# Nanobody side chains at the surface of a DUF1266 protein

The target is a DUF1266 domain-containing protein from Pseudoalteromonas.

Target sequence: MHNQSEVPCVVADDATLSSEQKLWLISLSGHLSMQNGYSLNTLKHHNKNYTDESVANGNLSILGNAYGVTTKEELIETLNVFYNTSNSQVFMSCMAELTRNDLLARYYIENKSTAYQNTPIGIMSDWAGIHKFSLARCGIRAFDIGRYAFLCRCGVSVNFLTEEEAWHYLKPIGKLAQTLFISWQEYATSYVVGRCIWQKITTQETYSEPNPDFNFSHDLFEKINDTAATLQSILADDEHPWCQLDWEMDF

Starting nanobody sequence: QVQLVESGGGMVQPGGSLRLSCAASGFLFEYINMSWVRRAPGKGPEWVSTINADDGATYYADSVKGRFTISRDNAKNTLYLQMNSLKPEDTALYYCARVNNAGFLFRRYTHWGQGTQVTVSS

This is the structural model for those sequences.
């Protein structure tokens, strides 16, 4: 399973995407785009308050600092990881173990040590337990998909990808999203839960590297609140693509 | 191709000082968080220090805090570790490493140099 080494197929099939199909694919990055102030109306990242050069420099910083990506080849490898080997596989494994050993899992969650709670697997297990009914189908797969879509757009903005290449990467991830989810609401839940897990794991890692001014509980609360507030802003905007577009899109 | 080449190690008496360098090439150094990691004989890797690319913030393991200083020169694509008041416990192979913050399935350190040996003995 995880031995798949194929990247998403970049095929020059040149099937023309409609404006609505393009918006749909871009909108997979909707939550992360809103957090970064980027319009969903263009493939290339755009913020009306910044020049294209300033946006490109910011995207180089995002690629490097958040993803360890500074070359086209590293970008493509990261896209492949999000497509083939996903954090959702670990989440679903934790959920399956909790389901199979329900009484033991409940005891474990209620009595586990603080050290276990702070490991990536412990954090994943806690969230899988909380969400085992709402995310039983697809886990946190949308977090990988949303980041994949966002990274394709970063790639265009920093000239690692042509627009044609980006559409060829986006089309397969869009098809995958449609096979996994049945609505924007299901996609949104999967994305936000995955992002919260990521925020807790990365905040815990920062806390473990000494910083005398760091307040773990406050910093984590602000990050989680920002993730939730972003989703609330999306859902309150009747014109946002997650509120306007039909999930069922023919590609 | 990504390359990280550490240098500046050597033998020094307790209380002495050394300055390690890590020459980076093949990537946009100024956008990558960088760390020093050390491996003492018979032990696993131990994180020493990290410097962030975006805000320049520095972080240190308790065992080296106050004695070691991490810095970077983006114009020269070079990472540094100034080590003062060295102790025999600091004896290790020191690596510089690129940091990845994507979490989960991604390795925290994506690329490593060959390491430079630091030996603190009388």
């Amino acid at each position: 399973m995880h031995n798949q080494s194929e990247v998403p197929c970049v095929v020059a099939d040149d099937a023309t995407l409609s404006s609505e199909q393009k918006l749909w694919l871009i909108s997979l990055s909707g939550h992360l785009s809103m957090q970064n102030g980027y319009s969903l109306n263009t493939l290339k990242h755009h913020n009306k308050n910044y020049t294209d050069e300033s946006v490109a420099n910011g995207n180089l910083s995002i690629l490097g600092n958040a993803y360890g990506v500074t070359t086209k080849e590293e970008l493509i490898e990261t896209l492949n990881v999000f497509y083939n080997t996903s954090n959702s596989q670990v989440f679903m494994s934790c959920m399956a173990e909790l389901t199979r050993n329900d009484l033991l899992a409940r005891y474990y969650i209620e009595n586990k040590s603080t050290a276990y709670q702070n490991t990536p697997i412990g954090i994943m297990s806690d969230w899988a337990g909380i969400h085992k009914f709402s995310l039983a189908r697809c886990g946190i797969r949308a977090f990988d998909i949303g980041r994949y879509a966002f990274l394709c757009r970063c790639g265009v903005s920093v000239n690692f990808l042509t627009e044609e290449e980006a559409w060829h990467y986006l089309k397969p991830i869009g098809k995958l999203a449609q096979t996994l989810f049945i609505s924007w609401q299901e996609y949104a839940t999967s994305y936000v839960v995955g992002r919260c897990i990521w925020q807790k794991i990365t905040t815990q890692e920062t806390y473990s590297e000494p910083n005398p001014d760091f307040n773990f509980s406050h910093d984590l609360f602000e990050k989680i609140n920002d993730t939730a507030a972003t989703l609330q802003s999306i859902l309150a905007d009747d014109e946002h693509p997650w509120c306007q577009l039909d999930w069922e899109m023919d590609f | 191709q990504v390359q990280l080449v550490e240098s500046g190690g050597g033998m020094v008496q307790p209380g002495g000082s050394l300055r390690l360098s890590c020459a980076a090439s093949g990537f946009l150094f100024e956008y990558i968080n960088m760390s020093w990691v050390r491996r003492a004989p018979g032990k696993g890797p131990e994180w020493v220090s990290t410097i962030n690319a975006d805000d320049g913030a520095t972080y240190y393991a308790d065992s080296v805090k106050g004695r070691f200083t991490i810095s970077r020169d983006n114009a020269k694509n070079t990472l540094y570790l100034q080590m003062n008041s060295l102790k025999p416990e600091d004896t290790a192979l020191y690596y510089c490493a690129r940091v990845n913050n994507a979490g989960f399935l991604f390795r925290r350190y994506t690329h490593w140099g060959q390491g430079t040996q630091v030996t603190v003995s009388s």

All structures and outcomes here are computed rather than measured, so they are plausible but untested predictions.

## CDR1 and CDR3 along the target's helices

In the binder, Leu28 rests against target Thr70, and Tyr31 contacts target Leu60, Ser61 and Asn65. Binder Asn101 hydrogen-bonds to target Asn65 and Trp198, and Ala102 to target Ala66 and Arg147. What is the expected effect of p.Leu28Asp + p.Tyr31Asn + p.Asn101Pro + p.Ala102Gly on binding?

It is expected to diminish binding greatly, so the starting sequence remains the working design. The mutant cannot be placed reliably on the target. Proline lacks a backbone NH and glycine loosens a loop, which might disrupt those hydrogen bonds, but no single change can be blamed.

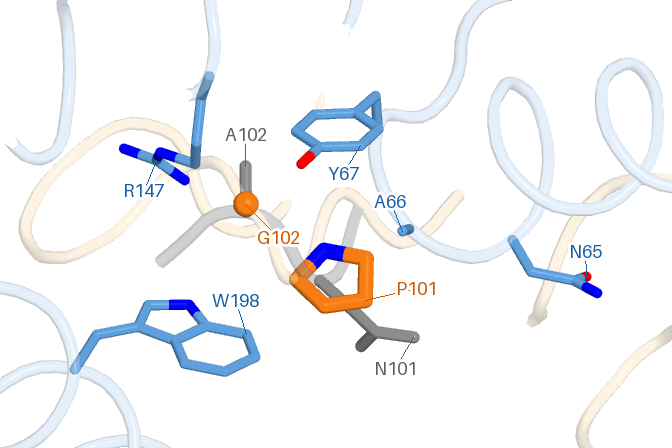
The changes p.Asn101Pro + p.Ala102Gly, with old side chains gray, new ones orange, and target Asn65, Ala66, Tyr67, Arg147 and Trp198 blue. Each close-up shows one of several predicted models, with close polar atoms joined by dashes; the discussion ignores those that don't recur across predictions.

Binder Asn33 only grazes target Asn65. What's the likely effect of p.Asn33His?

Likely a gain in binding, and the change enters the working design. His33 sits against target Asn65, probably because its ring fills space that the smaller amide leaves open.

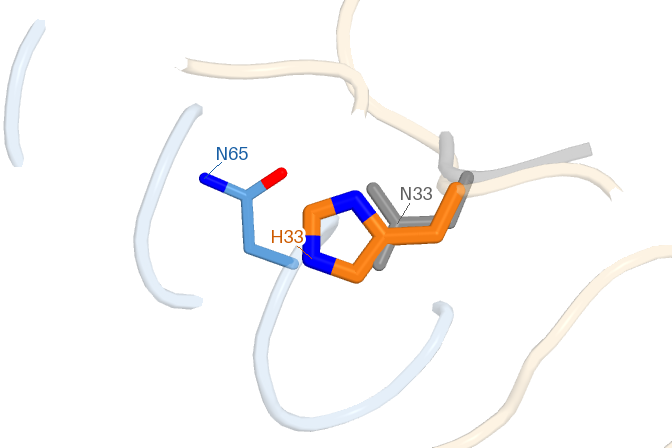
The change p.Asn33His beside target Asn65.

Binder Leu105 leans on target Val90. Is the effect of p.Leu105Tyr on affinity positive, negative, or null?

The predicted effect is roughly null, and the working design keeps leucine. Tyr105 contacts and hydrogen-bonds to target Asn87 and Val90. These bonds may merely repay the cost of taking polar groups out of water.

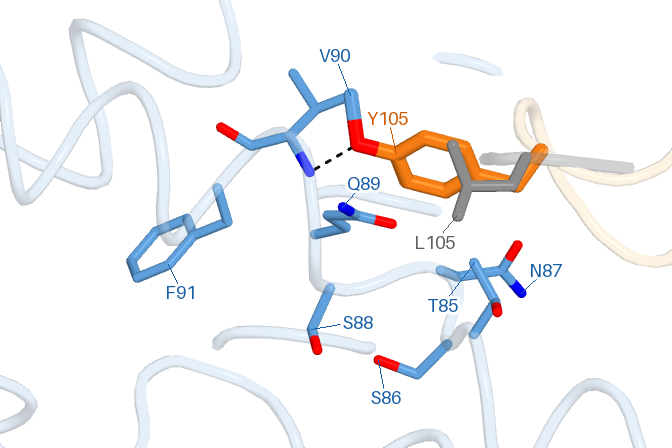
The change p.Leu105Tyr with target residues Thr85 through Phe91.

Binder Arg98 forms a salt bridge with target Glu74 and bonds to the target's Gly68 backbone, while Phe106 covers target Val81 and Phe82. Binder Gly26 skims target Thr71, and Arg108 has no stable partner. What does p.Gly26Tyr + p.Arg98Lys + p.Phe106Tyr + p.Arg108Leu do to affinity?

It lowers predicted affinity sharply and is set aside. No dependable binding geometry emerges. Lysine keeps the charge but lacks arginine's reach and forked hydrogen-bonding tip, one possible cause among several.

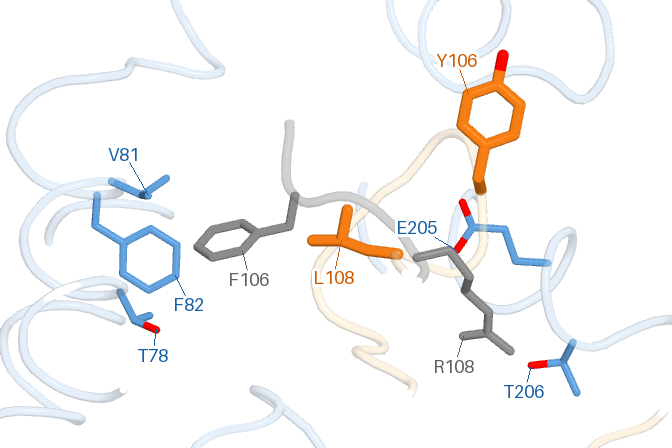
The changes p.Phe106Tyr + p.Arg108Leu, overlaid on the earlier design's pose, with target Val81, Phe82, Glu205 and Thr206.

## Polar and aromatic contacts around CDR3

Binder Arg108 makes no lasting contact with the target in the working design. Does p.Arg108Tyr alone push affinity up or down?

Down, by prediction, so arginine stays. Tyr108 finds no steady partner either, while binder Asn101 loses its contacts with target Asn65 and Ala66. This suggests an indirect effect on the loop's shape.

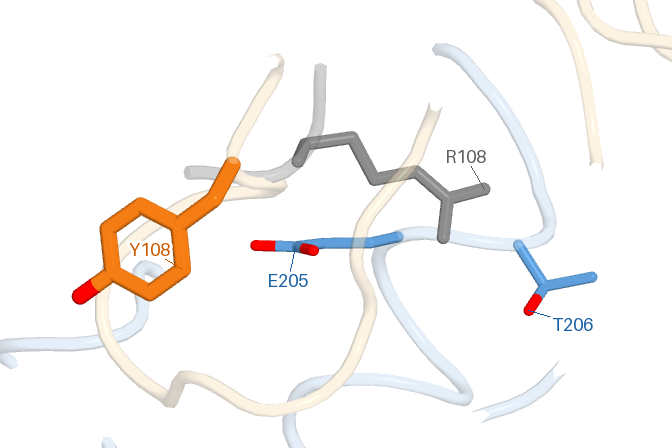
The change p.Arg108Tyr near target Glu205 and Thr206.

The side chain of binder Asn101 bonds to the target's Asn65 backbone, and its own backbone to target Ala66 and Trp198. What effect on binding is expected from p.Asn101Gln?

Binding is expected to diminish, and the change is dropped. Gln101 keeps the contacts with target Ala66 and Trp198 but loses the bond to Asn65. The extra methylene probably misplaces the amide, and a new contact between binder Leu105 and target Ser86 seems too little compensation.

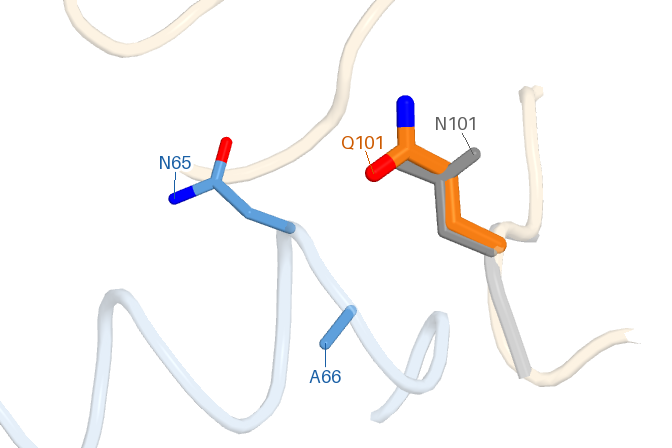
The change p.Asn101Gln beside target Asn65 and Ala66.

Binder Phe104 nestles among target Asn87, Met124, Ile140, Phe143, Ile197, Trp198 and Ile201. Binder Ile32 lies on target Gly64, Gly68 and Thr70, Asn100 bonds to the target's Tyr67 backbone, and His111 brushes target Glu74. What's the likely effect of p.Ile32Tyr + p.Asn100Trp + p.Phe104Leu + p.His111Ser?

Likely a large loss in binding, and nothing is carried forward. The mutant's placement is uncertain. Leucine may underfill the hydrophobic pocket while the new rings crowd the target's backbone, but these effects cannot be separated.

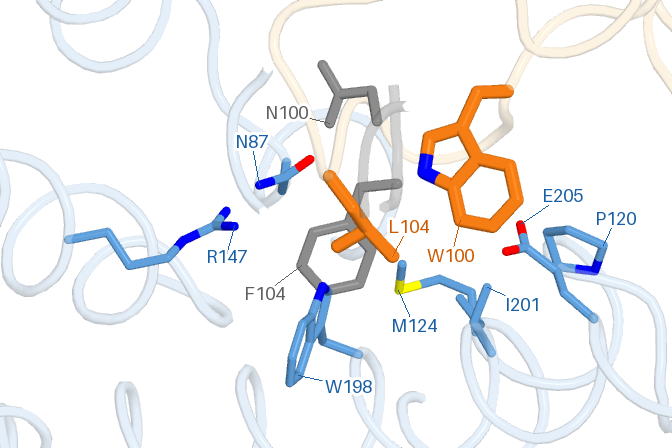
The changes p.Asn100Trp + p.Phe104Leu with target Asn87, Met124, Arg147, Trp198 and Ile201.

Binder Tyr31 lies against target Leu60 and Ser61, and Asn101 bonds to target Asn65, Ala66 and Trp198. Binder Leu105 meets target Val90, and Phe106 meets target Val81 and Phe82. Is the effect of p.Tyr31Thr + p.Asn101Thr + p.Leu105Phe + p.Phe106Thr on affinity positive, negative, or null?

Strongly negative, as computed, so the working design stands. Phe105 additionally reaches target Pro120, Ile121 and Met124. However, Thr31 loses target Leu60, Thr101 retains only target Trp198, and Thr106 leaves target Val81 and Phe82. Among other shifts, binder Asn100 loses its bond to target Tyr67. The short threonines plausibly surrender more than the new ring gains.

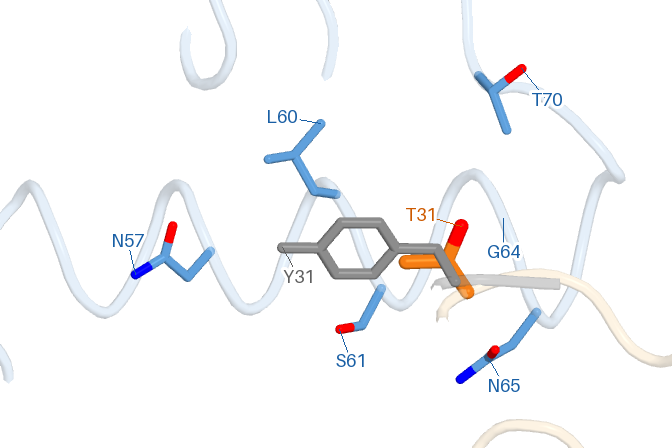
The change p.Tyr31Thr with target Leu60, Ser61, Gly64 and Asn65.

## The CDR1 edge, CDR2 and the base of CDR3

Binder Leu28 touches target Thr70 and hydrogen-bonds to it through its own backbone. What does p.Leu28Ile do to affinity for the target?

It leaves predicted affinity about unchanged, and leucine is retained. Ile28 keeps the same interactions, as seems reasonable for an aliphatic side chain of equal size. Elsewhere, binder Tyr59 meets target Thr206 and binder Arg108 pairs with target Glu205, without evident benefit.

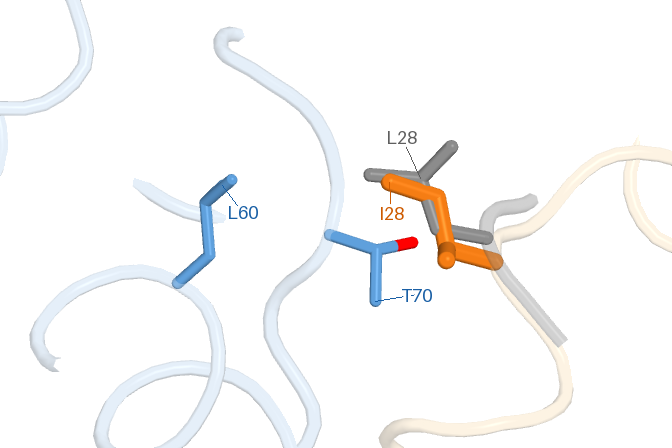
The change p.Leu28Ile near target Leu60 and Thr70.

Binder Arg98 holds target Gly68 and Glu74, and Phe106 covers target Val81 and Phe82. Binder Ala53 just reaches target Asn65, while Arg108 lacks a consistent partner. Does p.Ala53Pro + p.Arg98Ser + p.Phe106Met + p.Arg108Lys push affinity up or down?

Far down, in the model, and the mutant is discarded. It settles into no trustworthy pose. Serine cannot form the salt bridge to target Glu74, a plausible cost, though the other changes may contribute.

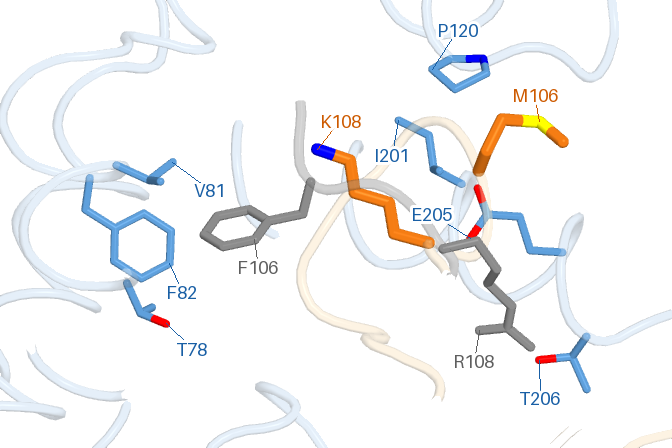
The changes p.Phe106Met + p.Arg108Lys, overlaid on the earlier design's pose, with target Val81, Phe82, Glu205 and Thr206.

Binder Val99 makes only glancing contact with target Gly68. What is the expected effect of p.Val99Gly on binding?

It is expected to diminish binding severely, so valine stays. The complex can no longer be modelled with confidence. So faint a contact hardly explains this; more likely, branched valine braces CDR3 in a way that flexible glycine cannot.

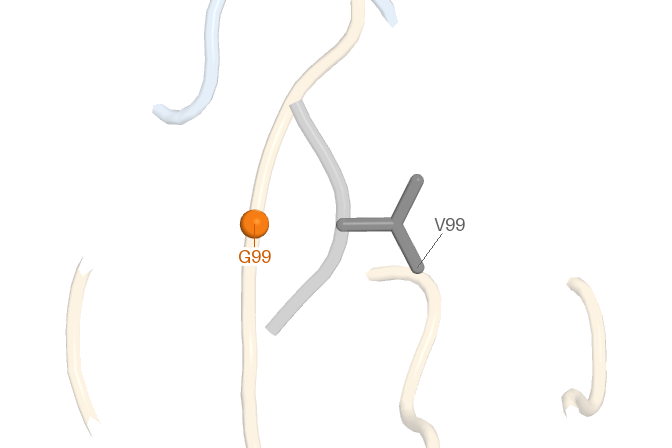
The change p.Val99Gly, with no target residue close enough to draw.

Binder Tyr31 contacts target Leu60, Ser61 and Asn65, and Asp54 also touches target Asn65. Binder Phe106 rests on target Val81 and Phe82, while Tyr59 has no regular contact. What's the likely effect of p.Tyr31Ala + p.Asp54Leu + p.Tyr59Arg + p.Phe106Trp?

Likely a steep loss in binding, leaving the working design as it is. No reliable pose shows the new contacts. Alanine may give up useful packing and tryptophan may be too bulky, but neither is tested alone.

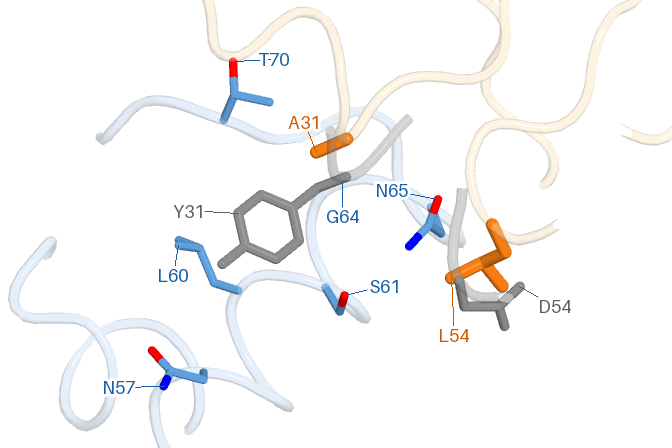
The changes p.Tyr31Ala + p.Asp54Leu with target Leu60, Ser61, Gly64 and Asn65.

## The CDR3 tip and the neighboring loops

Binder Asn101 bonds to target Asn65, Ala66 and Trp198, and Gly103 grazes that tryptophan. Binder Leu105 touches target Val90, and Phe106 covers target Val81 and Phe82. Is the effect of p.Asn101Met + p.Gly103Phe + p.Leu105Tyr + p.Phe106Glu on affinity positive, negative, or null?

Positive, by prediction, and all four changes join the working design. Phe103 takes over target Val81 and Phe82, while Glu106 only brushes target Ser86. Met101 loses the hydrogen bonds to target Asn65 and Ala66 but lies against Ala66, Thr202 and Tyr207. Tyr105 spreads over target Val90, Pro120 and Ile121. Binder Thr50 and Val99 also reach target Tyr207, and binder His33 bonds to the target's Asn65 backbone. Broader packing probably outweighs the lost bonds, though the credit belongs to the whole set.

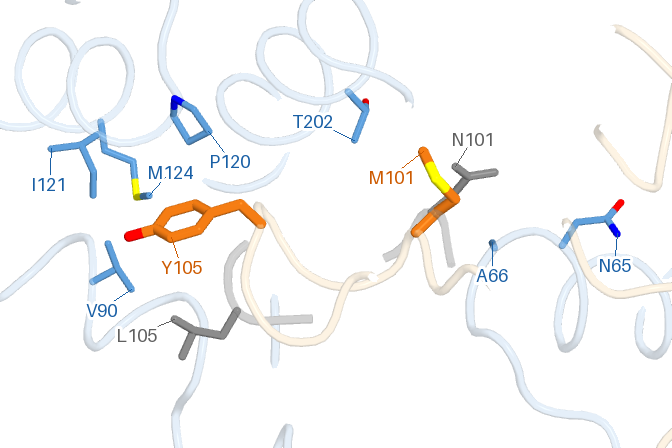
The changes p.Asn101Met + p.Leu105Tyr with target Ala66, Val90, Pro120, Ile121 and Thr202.

Binder Ile32 fits against target Gly64, Gly68 and Thr70. What does p.Ile32Gln do to affinity?

It lowers modelled affinity greatly, so isoleucine remains. Gln32 merely skims that surface, binder His33 loses its bond to target Asn65, and binder Val99 and Met101 part from target Tyr207. The glycine-lined patch seems to need a compact nonpolar partner, which may also seat the neighboring contacts.

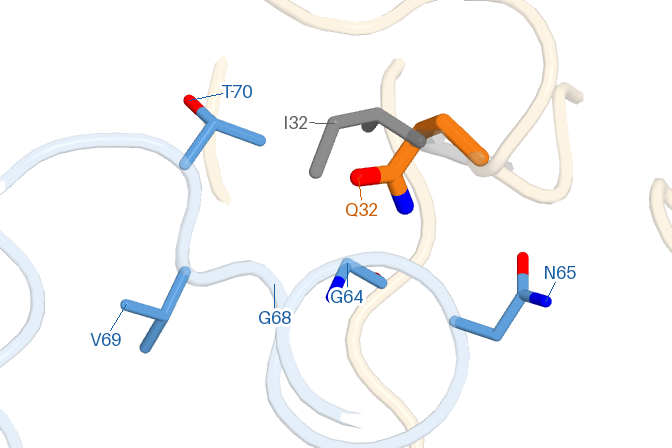
The change p.Ile32Gln with target Gly64, Asn65, Gly68, Val69 and Thr70.

Binder Leu28 still touches and hydrogen-bonds to target Thr70. Does p.Leu28Trp push affinity up or down?

Down, the prediction says, and the change is not kept. Trp28 reaches target Leu60 as well as Thr70, but the backbone hydrogen bond disappears. Accommodating the large ring may displace a backbone that leucine and isoleucine both leave in position.

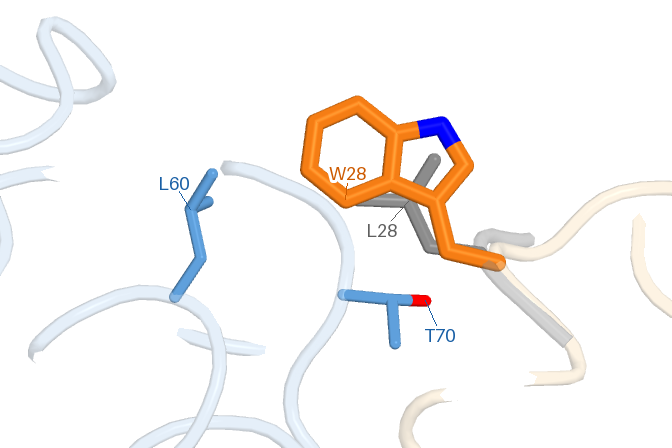
The change p.Leu28Trp near target Leu60 and Thr70.

Binder Asn52 lightly brushes target Tyr207. What is the expected effect of p.Asn52Arg on binding?

It is expected to enhance binding, and the working design adopts it. Arg52 has no persistent target contact, so the contacts do not explain the gain. Longer-range attraction to acidic target residues such as Glu205 is one possibility.

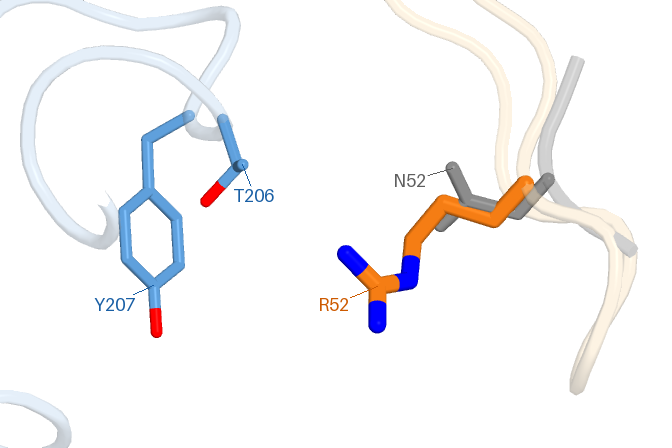
The change p.Asn52Arg near target Thr206 and Tyr207.

## The whole interface

The best design overall carries p.Asn33His + p.Asn52Arg + p.Asn101Met + p.Gly103Phe + p.Leu105Tyr + p.Phe106Glu. It is predicted to bind far better than the starting nanobody, with a confidently modelled interface.

Final sequence: QVQLVESGGGMVQPGGSLRLSCAASGFLFEYIHMSWVRRAPGKGPEWVSTIRADDGATYYADSVKGRFTISRDNAKNTLYLQMNSLKPEDTALYYCARVNMAFFYERRYTHWGQGTQVTVSS

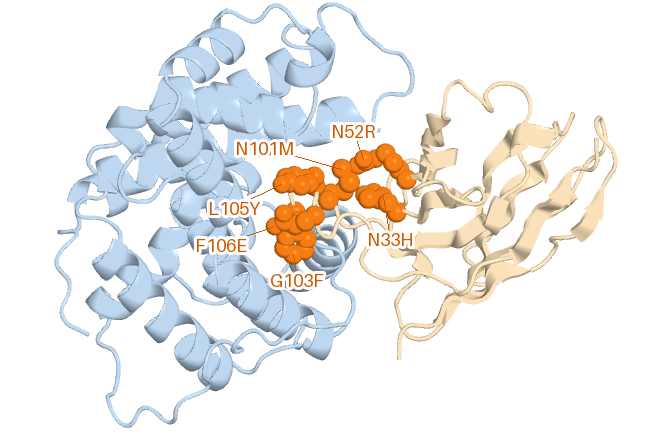
The final complex, with the target pale blue, the binder pale orange, and side chains that differ from the start as orange spheres.

The predictions favor an aromatic CDR3 tip on the binder: Phe104 in the pocket around target Phe143 and Trp198, Phe103 on target Val81 and Phe82, and Tyr105 across target Val90, Pro120, Ile121 and Met124. Binder Met101 and Glu106 accompany this arrangement, though their separate worth is unknown. The favored design also keeps polar links from binder Arg98 to target Glu74 and Gly68, Asn100 to target Tyr67, and the Ala102 backbone to target Ala66 and Arg147.

Single changes give the clearest guidance. In the binder, they favor a medium aliphatic residue at 28, nonpolar isoleucine at 32, histidine at 33, valine at 99, and arginine at 52 and 108. The predictions argue against a bulky ring at 28, glutamine at 32 or 101, glycine at 99 and tyrosine at 108. Less directly, they discourage replacing binder Tyr31 or Arg98, or leaving target Val81 and Phe82 without a phenylalanine against them.